A methionine set among helical alanines marks this site on a bacterial DNA-binding protein, of which the sequence below may represent a single domain. The binder is a nanobody (VHH) of 121 residues. None of the binders described here has been made or assayed, and all structures and effects on binding are predictions.

Target sequence: MSTRHLPAQVGDLPPIGRPANSALLAAGLTSLAAVAAMGRRELLAMHGVGPKAIRILEEAIAERGLEFAD

Starting nanobody: EVQLLESGGGLVQPGGSLRLSCAASGFTVSSYLMSWVRQAPGKGPEWVSGINYKTGRTYYADSVKGRFTISRDNSKNTLYLQMNSLRAEDTAVYYCARHVLTGGGPLMDYRGQGTLVTVSS

In silico complex, binder last:
Amino acid sequence: MSTRHLPAQVGDLPPIGRPANSALLAAGLTSLAAVAAMGRRELLAMHGVGPKAIRILEEAIAERGLEFAD
Amino acid sequence: EVQLLESGGGLVQPGGSLRLSCAASGFTVSSYLMSWVRQAPGKGPEWVSGINYKTGRTYYADSVKGRFTISRDNSKNTLYLQMNSLRAEDTAVYYCARHVLTGGGPLMDYRGQGTLVTVSS
Repeated sequence: MSTRHLPAQVGDLPPIGRPANSALLAAGLTSLAAVAAMGRRELLAMHGVGPKAIRILEEAIAERGLEFAD
Repeated sequence: EVQLLESGGGLVQPGGSLRLSCAASGFTVSSYLMSWVRQAPGKGPEWVSGINYKTGRTYYADSVKGRFTISRDNSKNTLYLQMNSLRAEDTAVYYCARHVLTGGGPLMDYRGQGTLVTVSS
């Protein structure tokens, strides 16, 4: 499916690259809290989400006073 | 077959409270990442709250933090959302959602029909 039908702005997510952003949108994970609830392990298993994206997300989650659920 | 059935919505005044329920069948709620998602008229879906199945940790969107509480009752195979201090902007259809891990990672693979919450004077 083309990403042109997806919102241009996705919640409070940091810049993690289009593949990772698209994967999170497809999974319905549109905020840092939703990402934290899913956990590192499940996110890393997603196509398009690699260790660099996880590091960026972890830093952004920590800035919000949160941490990954796992 | 997997089913998710949301209930508990209704018309409520600002400042009021509601408790939403999501009765699950065909799977065990404590074995999956479960979340609440809402959709207001004319807007896209908004993730509201989630509970991690392994750790039981709970997470909330900033817009509801401090007012809403997600919980589950494993003996009833049911997910709940306690909504307090309701505001007009909480008006939406509320859905519970199951996420499943696949070979490509977790997906939101089921949503129920939703339950309508209207917060209005």

Residues are numbered sequentially along each chain, not by an antibody scheme. In the starting model, the target's methionine, Met38, touches binder Leu33 in CDR1 and His99 and Pro106 in CDR3. The binder's framework Trp47 rests on target Ala33 and Ala34, while CDR2 lies across target Ala37 and the loop from Glu67 to Ala69. Each variant is built from, and compared with, the working design, meaning the best sequence up to that point.

L33E+Y59R makes predicted binding far weaker. In the starting design, binder Leu33 covers target Ala37 and Met38, and binder Tyr59 lies against target Ala33, Ala36, Ala37 and Ala69 while hydrogen bonding to the backbone of Glu67 and Ala69. The variant cannot be placed reliably on the target. Charged side chains probably suit these nonpolar surfaces poorly, although the effects of the two mutations cannot be separated.

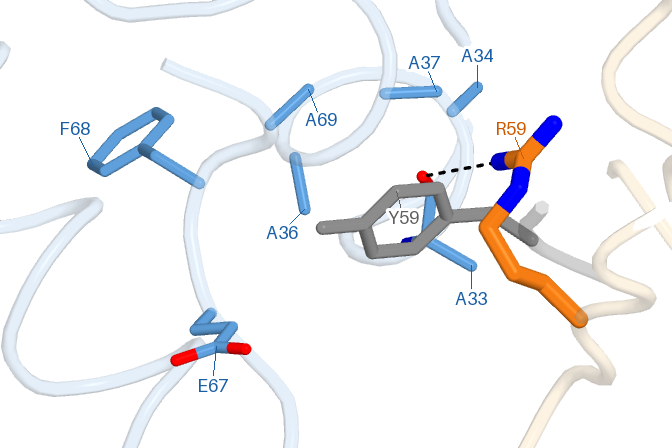
Y59R is shown with the old side chain in gray, the new one in orange, and target residues including Ala33, Ala37, Glu67 and Ala69 in blue. These views use one predicted model apiece and draw its polar contacts as dashes; the description keeps to bonds found in a majority of the models.

With Y59T alone, predicted affinity is far lower, and no dependable bound model emerges. Threonine keeps a hydroxyl but is probably too short to cover the target's alanines and reach the loop backbone as tyrosine does. The loss here requires no added charge.

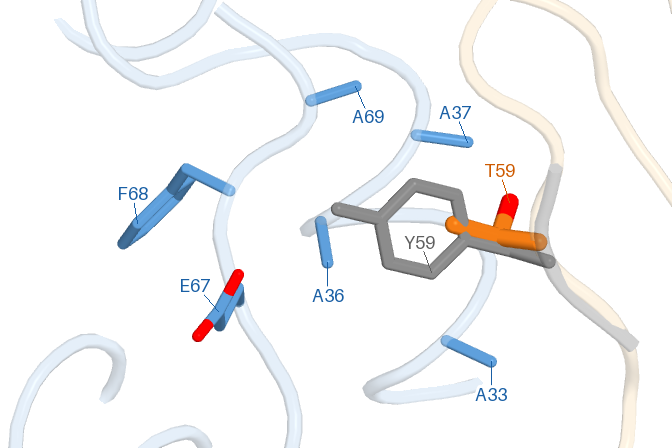
Y59T is shown beside target Ala33, Ala36, Ala37 and Glu67 to Ala69.

Predicted affinity decreases sharply with N52L+K54E. Binder Asn52 originally hydrogen bonds to the backbone of target Ala37 and touches Ala69, while binder Lys54 sits near the like charge of target Arg41. Glutamate could in principle relieve that repulsion, but a leucine side chain cannot hydrogen bond. The variant's position is too uncertain to show which change matters.

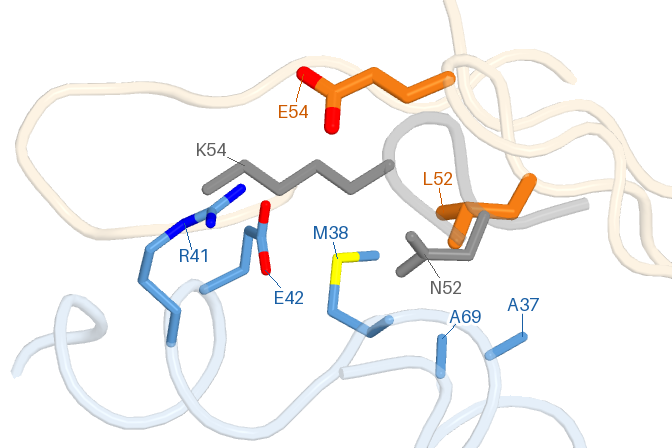
N52L+K54E is shown with target Ala37, Met38, Arg41, Glu42 and Ala69.

P106G+D109M gives stronger predicted binding and becomes the working design. In CDR3, Gly106 gives up the proline's contacts with target Met38, Glu42 and Met46, and Met109 grazes target Ala27, where aspartate had no consistent partner. The main gains lie nearby: binder Gly105 forms a main-chain hydrogen bond with target His47, and binder Leu107 settles against target Leu29 and Met38. The loop appears to rearrange, though neither mutation can be credited alone.

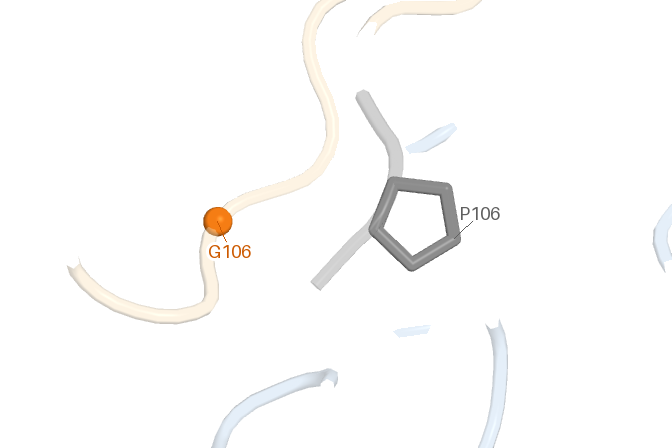
P106G is shown with the old binder overlaid on the new pose and no target residue near enough to draw.

For T55M+G104Y, predicted affinity is lower. Binder Thr55 in CDR2 hydrogen bonds to the backbone of target Ala69, which methionine only brushes. In CDR3, Tyr104 gains a backbone hydrogen bond to target His47, which glycine scarcely reached. Binder Leu101 shifts from target Met46 to Glu42, and binder Arg57 loses its contact with target Ala69. The looser hold on Ala69 may outweigh the gain in CDR3.

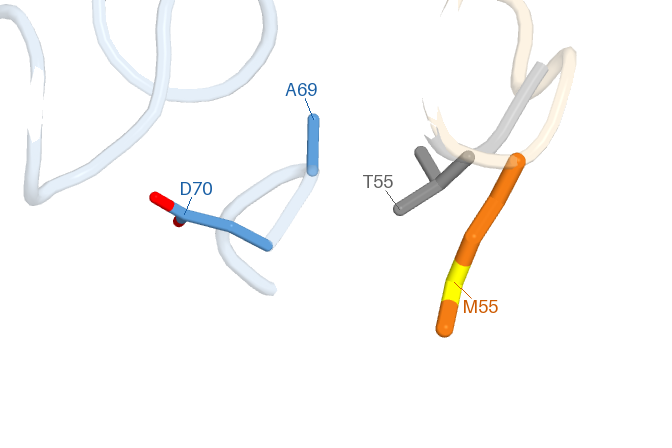
T55M is shown next to target Ala69 and Asp70.

R57T+Y59H weakens predicted binding greatly. In the working design, binder Arg57 forms a salt bridge with target Glu67, hydrogen bonds to the backbone of Phe68 and lies along Glu67 and Ala69. Threonine lacks its charge and reach, and histidine at binder position 59 lacks the tyrosine hydroxyl. No reliable pose remains, plausibly because both mutations disturb contacts with the same target loop.

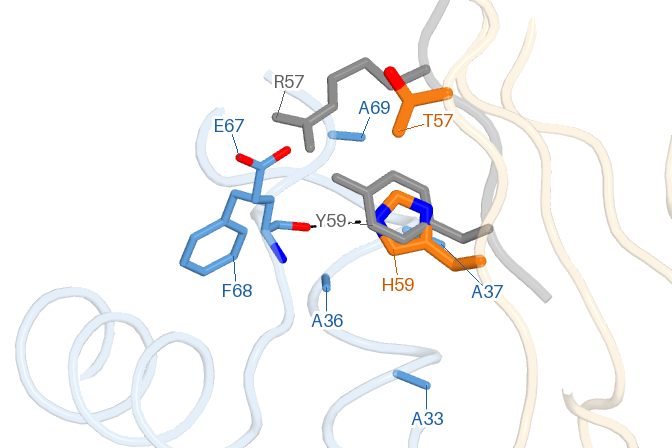
R57T+Y59H is shown against target Ala33, Ala36, Ala37 and Glu67 to Ala69.

Predicted affinity increases with Y53H, and the mutation is carried forward. Both tyrosine and histidine at this CDR2 position hydrogen bond to target Glu42, and the added contact is between binder Leu101 and the same glutamate. The smaller ring may let the neighboring loops fit more closely, but the contacts explain the gain only in part.

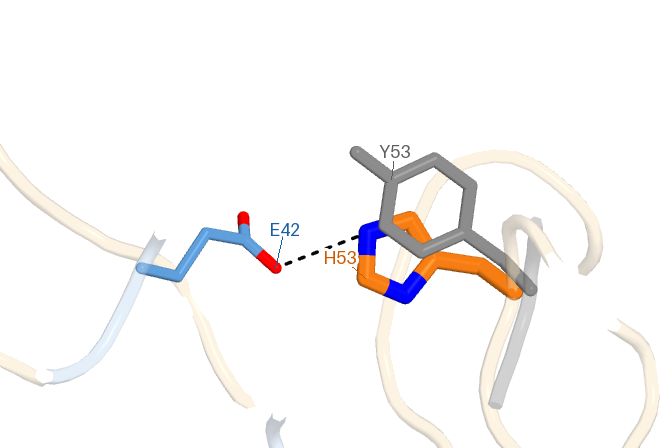
Y53H is shown with target Glu42.

M108L leaves predicted affinity essentially unchanged and is not retained. Neither methionine nor leucine at this CDR3 position keeps a consistent contact with the target, which fits a neutral exchange of similar nonpolar side chains.

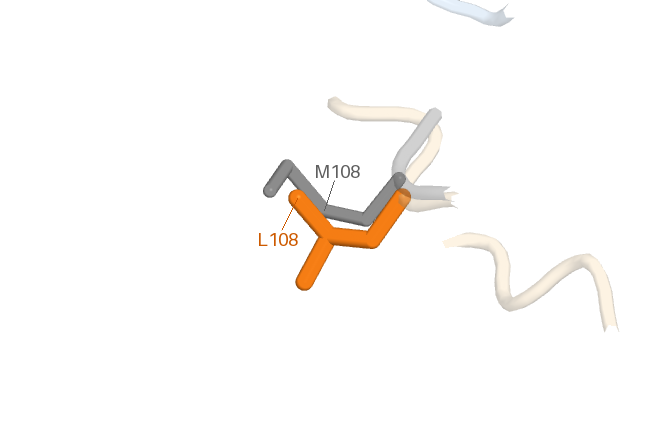
M108L is shown with no target residue close enough to include.

Predicted binding is about the same with H53D, so the working design keeps histidine. Aspartate at binder position 53 loses the hydrogen bond to target Glu42 and places a like charge beside it. These contacts would suggest a penalty, and its absence implies that the bond contributes little. Being smaller than tyrosine may matter more here.

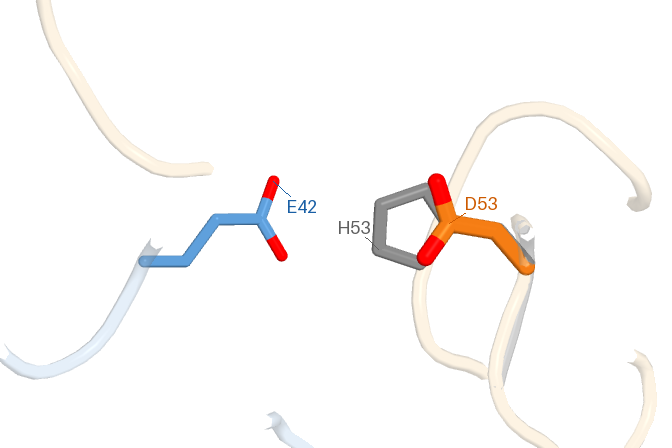
H53D is shown beside target Glu42.

T55G+L101F results in much lower predicted affinity. Glycine removes the hydroxyl with which binder Thr55 can bond to the backbone of target Ala69. Phenylalanine adds bulk where binder Leu101, in CDR3, fits against target Glu42, Ala45 and Met46. The variant has no trustworthy bound model, and either change could be responsible.

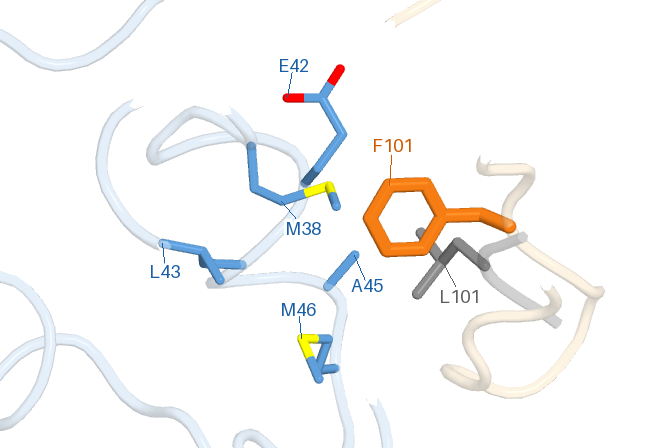
L101F is shown among target Met38, Glu42, Leu43, Ala45 and Met46.

A large decrease in predicted affinity follows N52Y. In the working design, binder Asn52 hydrogen bonds to the backbone of target Ala37 and Met38 and touches Ala69; tyrosine keeps only the Ala69 contact. Binder Thr55 and Arg57 lose their interactions with target Ala69, binder Tyr59 leaves target Ala33, and binder Asp62 approaches the like charge of target Asp12. The large ring probably pushes CDR2 out of a fit that depends on a compact polar residue.

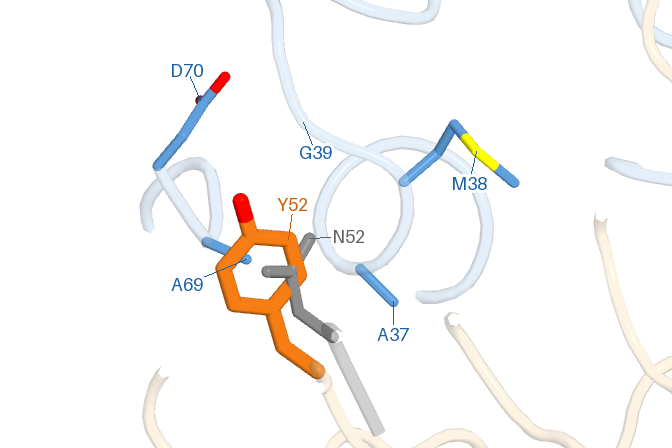
N52Y is shown with target Ala37, Met38, Gly39, Ala69 and Asp70.

With Y59N+G105Q, predicted binding is far weaker, and the complex cannot be modelled with confidence. Asparagine has no ring to replace that of binder Tyr59 on the target's alanines, and glutamine may disturb the main-chain bond between binder Gly105 and target His47. The earlier Y59T result makes the loss of tyrosine a plausible cause, without excluding an effect at position 105.

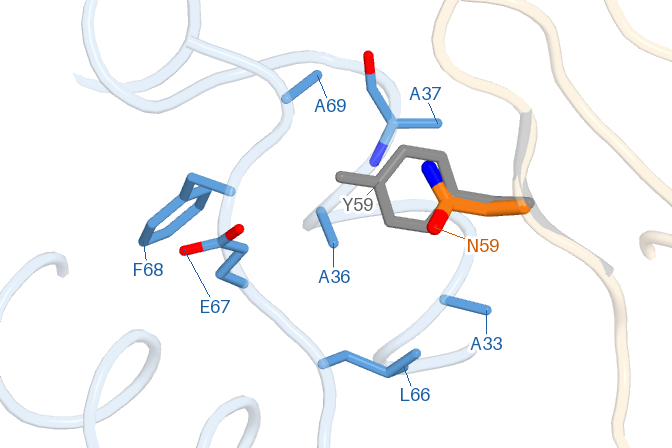
Y59N is shown with the variant overlaid on the earlier design's pose, near target Ala33, Ala36, Ala37 and Leu66 to Ala69.

Predicted affinity is higher for L101T+G105T, which becomes the working design. Binder Thr101 keeps the leucine's contacts with target Glu42 and Met46, trades Ala45 for Met38 and hydrogen bonds to the Glu42 backbone. Binder Thr105 gives up the glycine's bond to target His47. Elsewhere, binder His99 gains target Gly28 and Leu29, and binder Met108 gains target Ala26, while binder Leu107 leaves target Ala27 and Leu29 and binder Tyr59 leaves target Ala33. The benefit may come from this reseating of CDR3 and belongs to the pair of mutations.

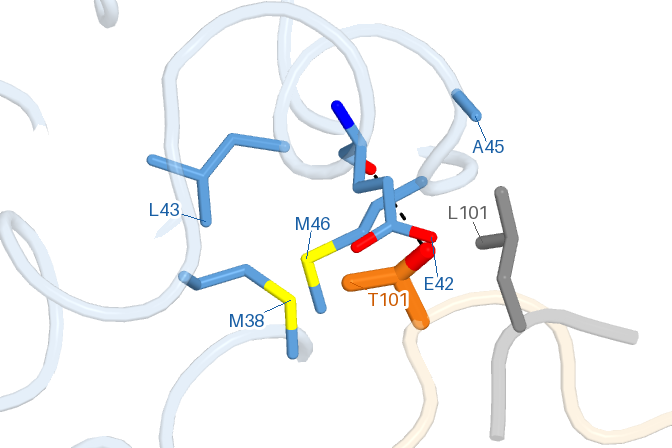
L101T is shown against target Met38, Glu42, Leu43, Ala45 and Met46.

T101S+M108L has little effect on predicted binding and is not adopted. Binder Ser101 still touches target Glu42 and Met46 but lacks the threonine's Met38 contact and backbone hydrogen bond, so neither seems essential. Binder Leu108 covers target Ala26 and Ala27, as methionine does.

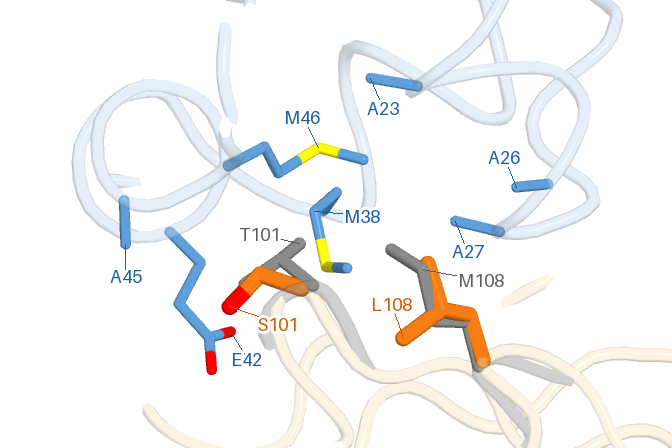
T101S+M108L is shown with target residues including Ala26, Ala27, Met38, Glu42 and Met46.

M108L+M109K lowers predicted affinity steeply. In the working design, binder Met108 rests on target Ala26 and Ala27, and binder Met109 on target Gly28. The variant finds no reliable placement. Because leucine at 108 has been tolerated so far, the likelier cause is the lysine, whose charge would lie by a small, uncharged patch.

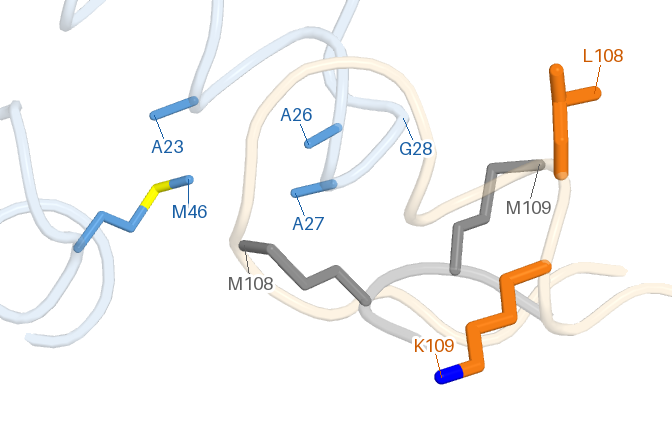
M108L+M109K is shown with the variant overlaid on the earlier design's pose, near target Ala23, Ala26, Ala27, Gly28 and Met46.

M108L on its own, in the current working design, leaves predicted affinity about level and is not kept. Binder position 108 now touches target Ala26 and Ala27, and either nonpolar side chain makes those contacts. This strengthens the inference that M109K drives the loss in the preceding variant.

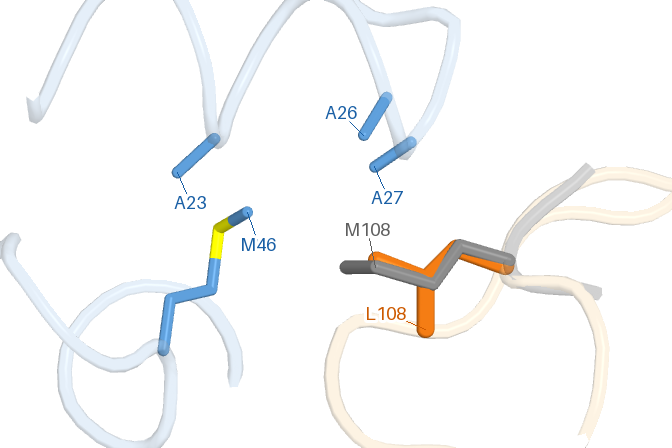
M108L is shown beside target Ala23, Ala26, Ala27 and Met46.

Predicted binding becomes much weaker with T101R+M108N. Binder Arg101 forms a salt bridge with target Glu42 and touches Ala45, but loses the threonine's contacts with Met38 and Met46 and its backbone hydrogen bond. Binder Asn108 only skims target Ala26 and no longer covers Ala27. The new charge pair apparently cannot offset the poorer packing, though the share of each mutation is unknown.

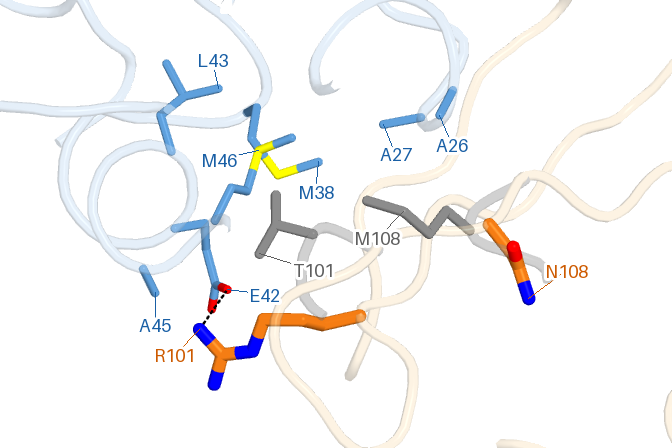
T101R+M108N is shown with target residues including Ala26, Ala27, Met38, Glu42, Ala45 and Met46.

With T101M, predicted affinity decreases. Binder Met101 touches target Met38, Glu42 and Met46, as threonine does, but makes no hydrogen bond to the Glu42 backbone. Serine also lacks that bond and is tolerated, so the greater size of methionine is the more consistent explanation.

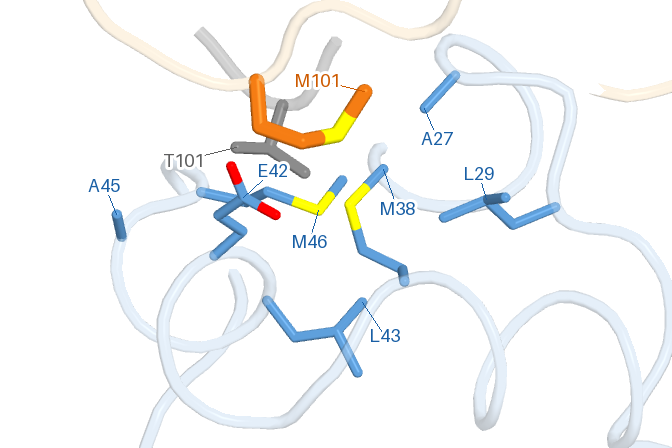
T101M is shown among target residues including Leu29, Met38, Glu42 and Met46.

The best design overall carries Y53H+L101T+G105T+P106G+D109M. Its predicted binding is far stronger than that of the starting nanobody, and its interface is modelled with confidence.

Final nanobody: EVQLLESGGGLVQPGGSLRLSCAASGFTVSSYLMSWVRQAPGKGPEWVSGINHKTGRTYYADSVKGRFTISRDNSKNTLYLQMNSLRAEDTAVYYCARHVTTGGTGLMMYRGQGTLVTVSS

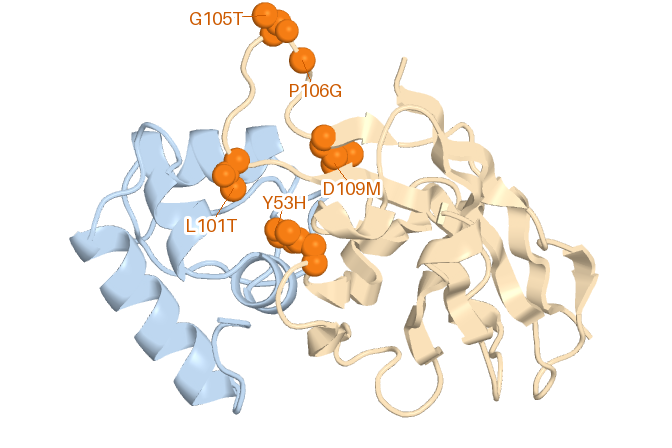
The whole final complex is shown with the target in pale blue, the binder in pale orange and the side chains that differ from the start as orange spheres.

The predictions favor a binder that covers the target's alanine-rich surface and Met38 with nonpolar groups while hydrogen bonding to the exposed backbone nearby. CDR2 supplies the clearest requirements: tyrosine at 59, to span the alanines and reach the target's Glu67 to Ala69 loop, and a compact asparagine at 52, to bond to the backbone of target Ala37 and Met38. Binder Leu33, Thr55 and Arg57 also appear worth keeping, although each is changed only alongside another mutation, and Trp47 makes contacts but is never varied. At binder position 53, histidine is favored over tyrosine, and aspartate does about as well.

In CDR3, the predictions favor a small residue at 101, threonine or serine, against target Glu42 and Met46, and methionine or leucine at 108 over target Ala26 and Ala27. Binder Gly106 and Met109 are supported as a pair, and Thr105 only together with Thr101. The changes to avoid are replacement of binder Tyr59, added bulk at 52 or 101 and, less certainly, charged or polar side chains at 33, 108 and 109. Charge matching alone is a poor guide at this site: a like charge beside target Glu42 is tolerated, whereas a variant that gains a salbridge-type charge pair with it but loses packing has much lower predicted affinity.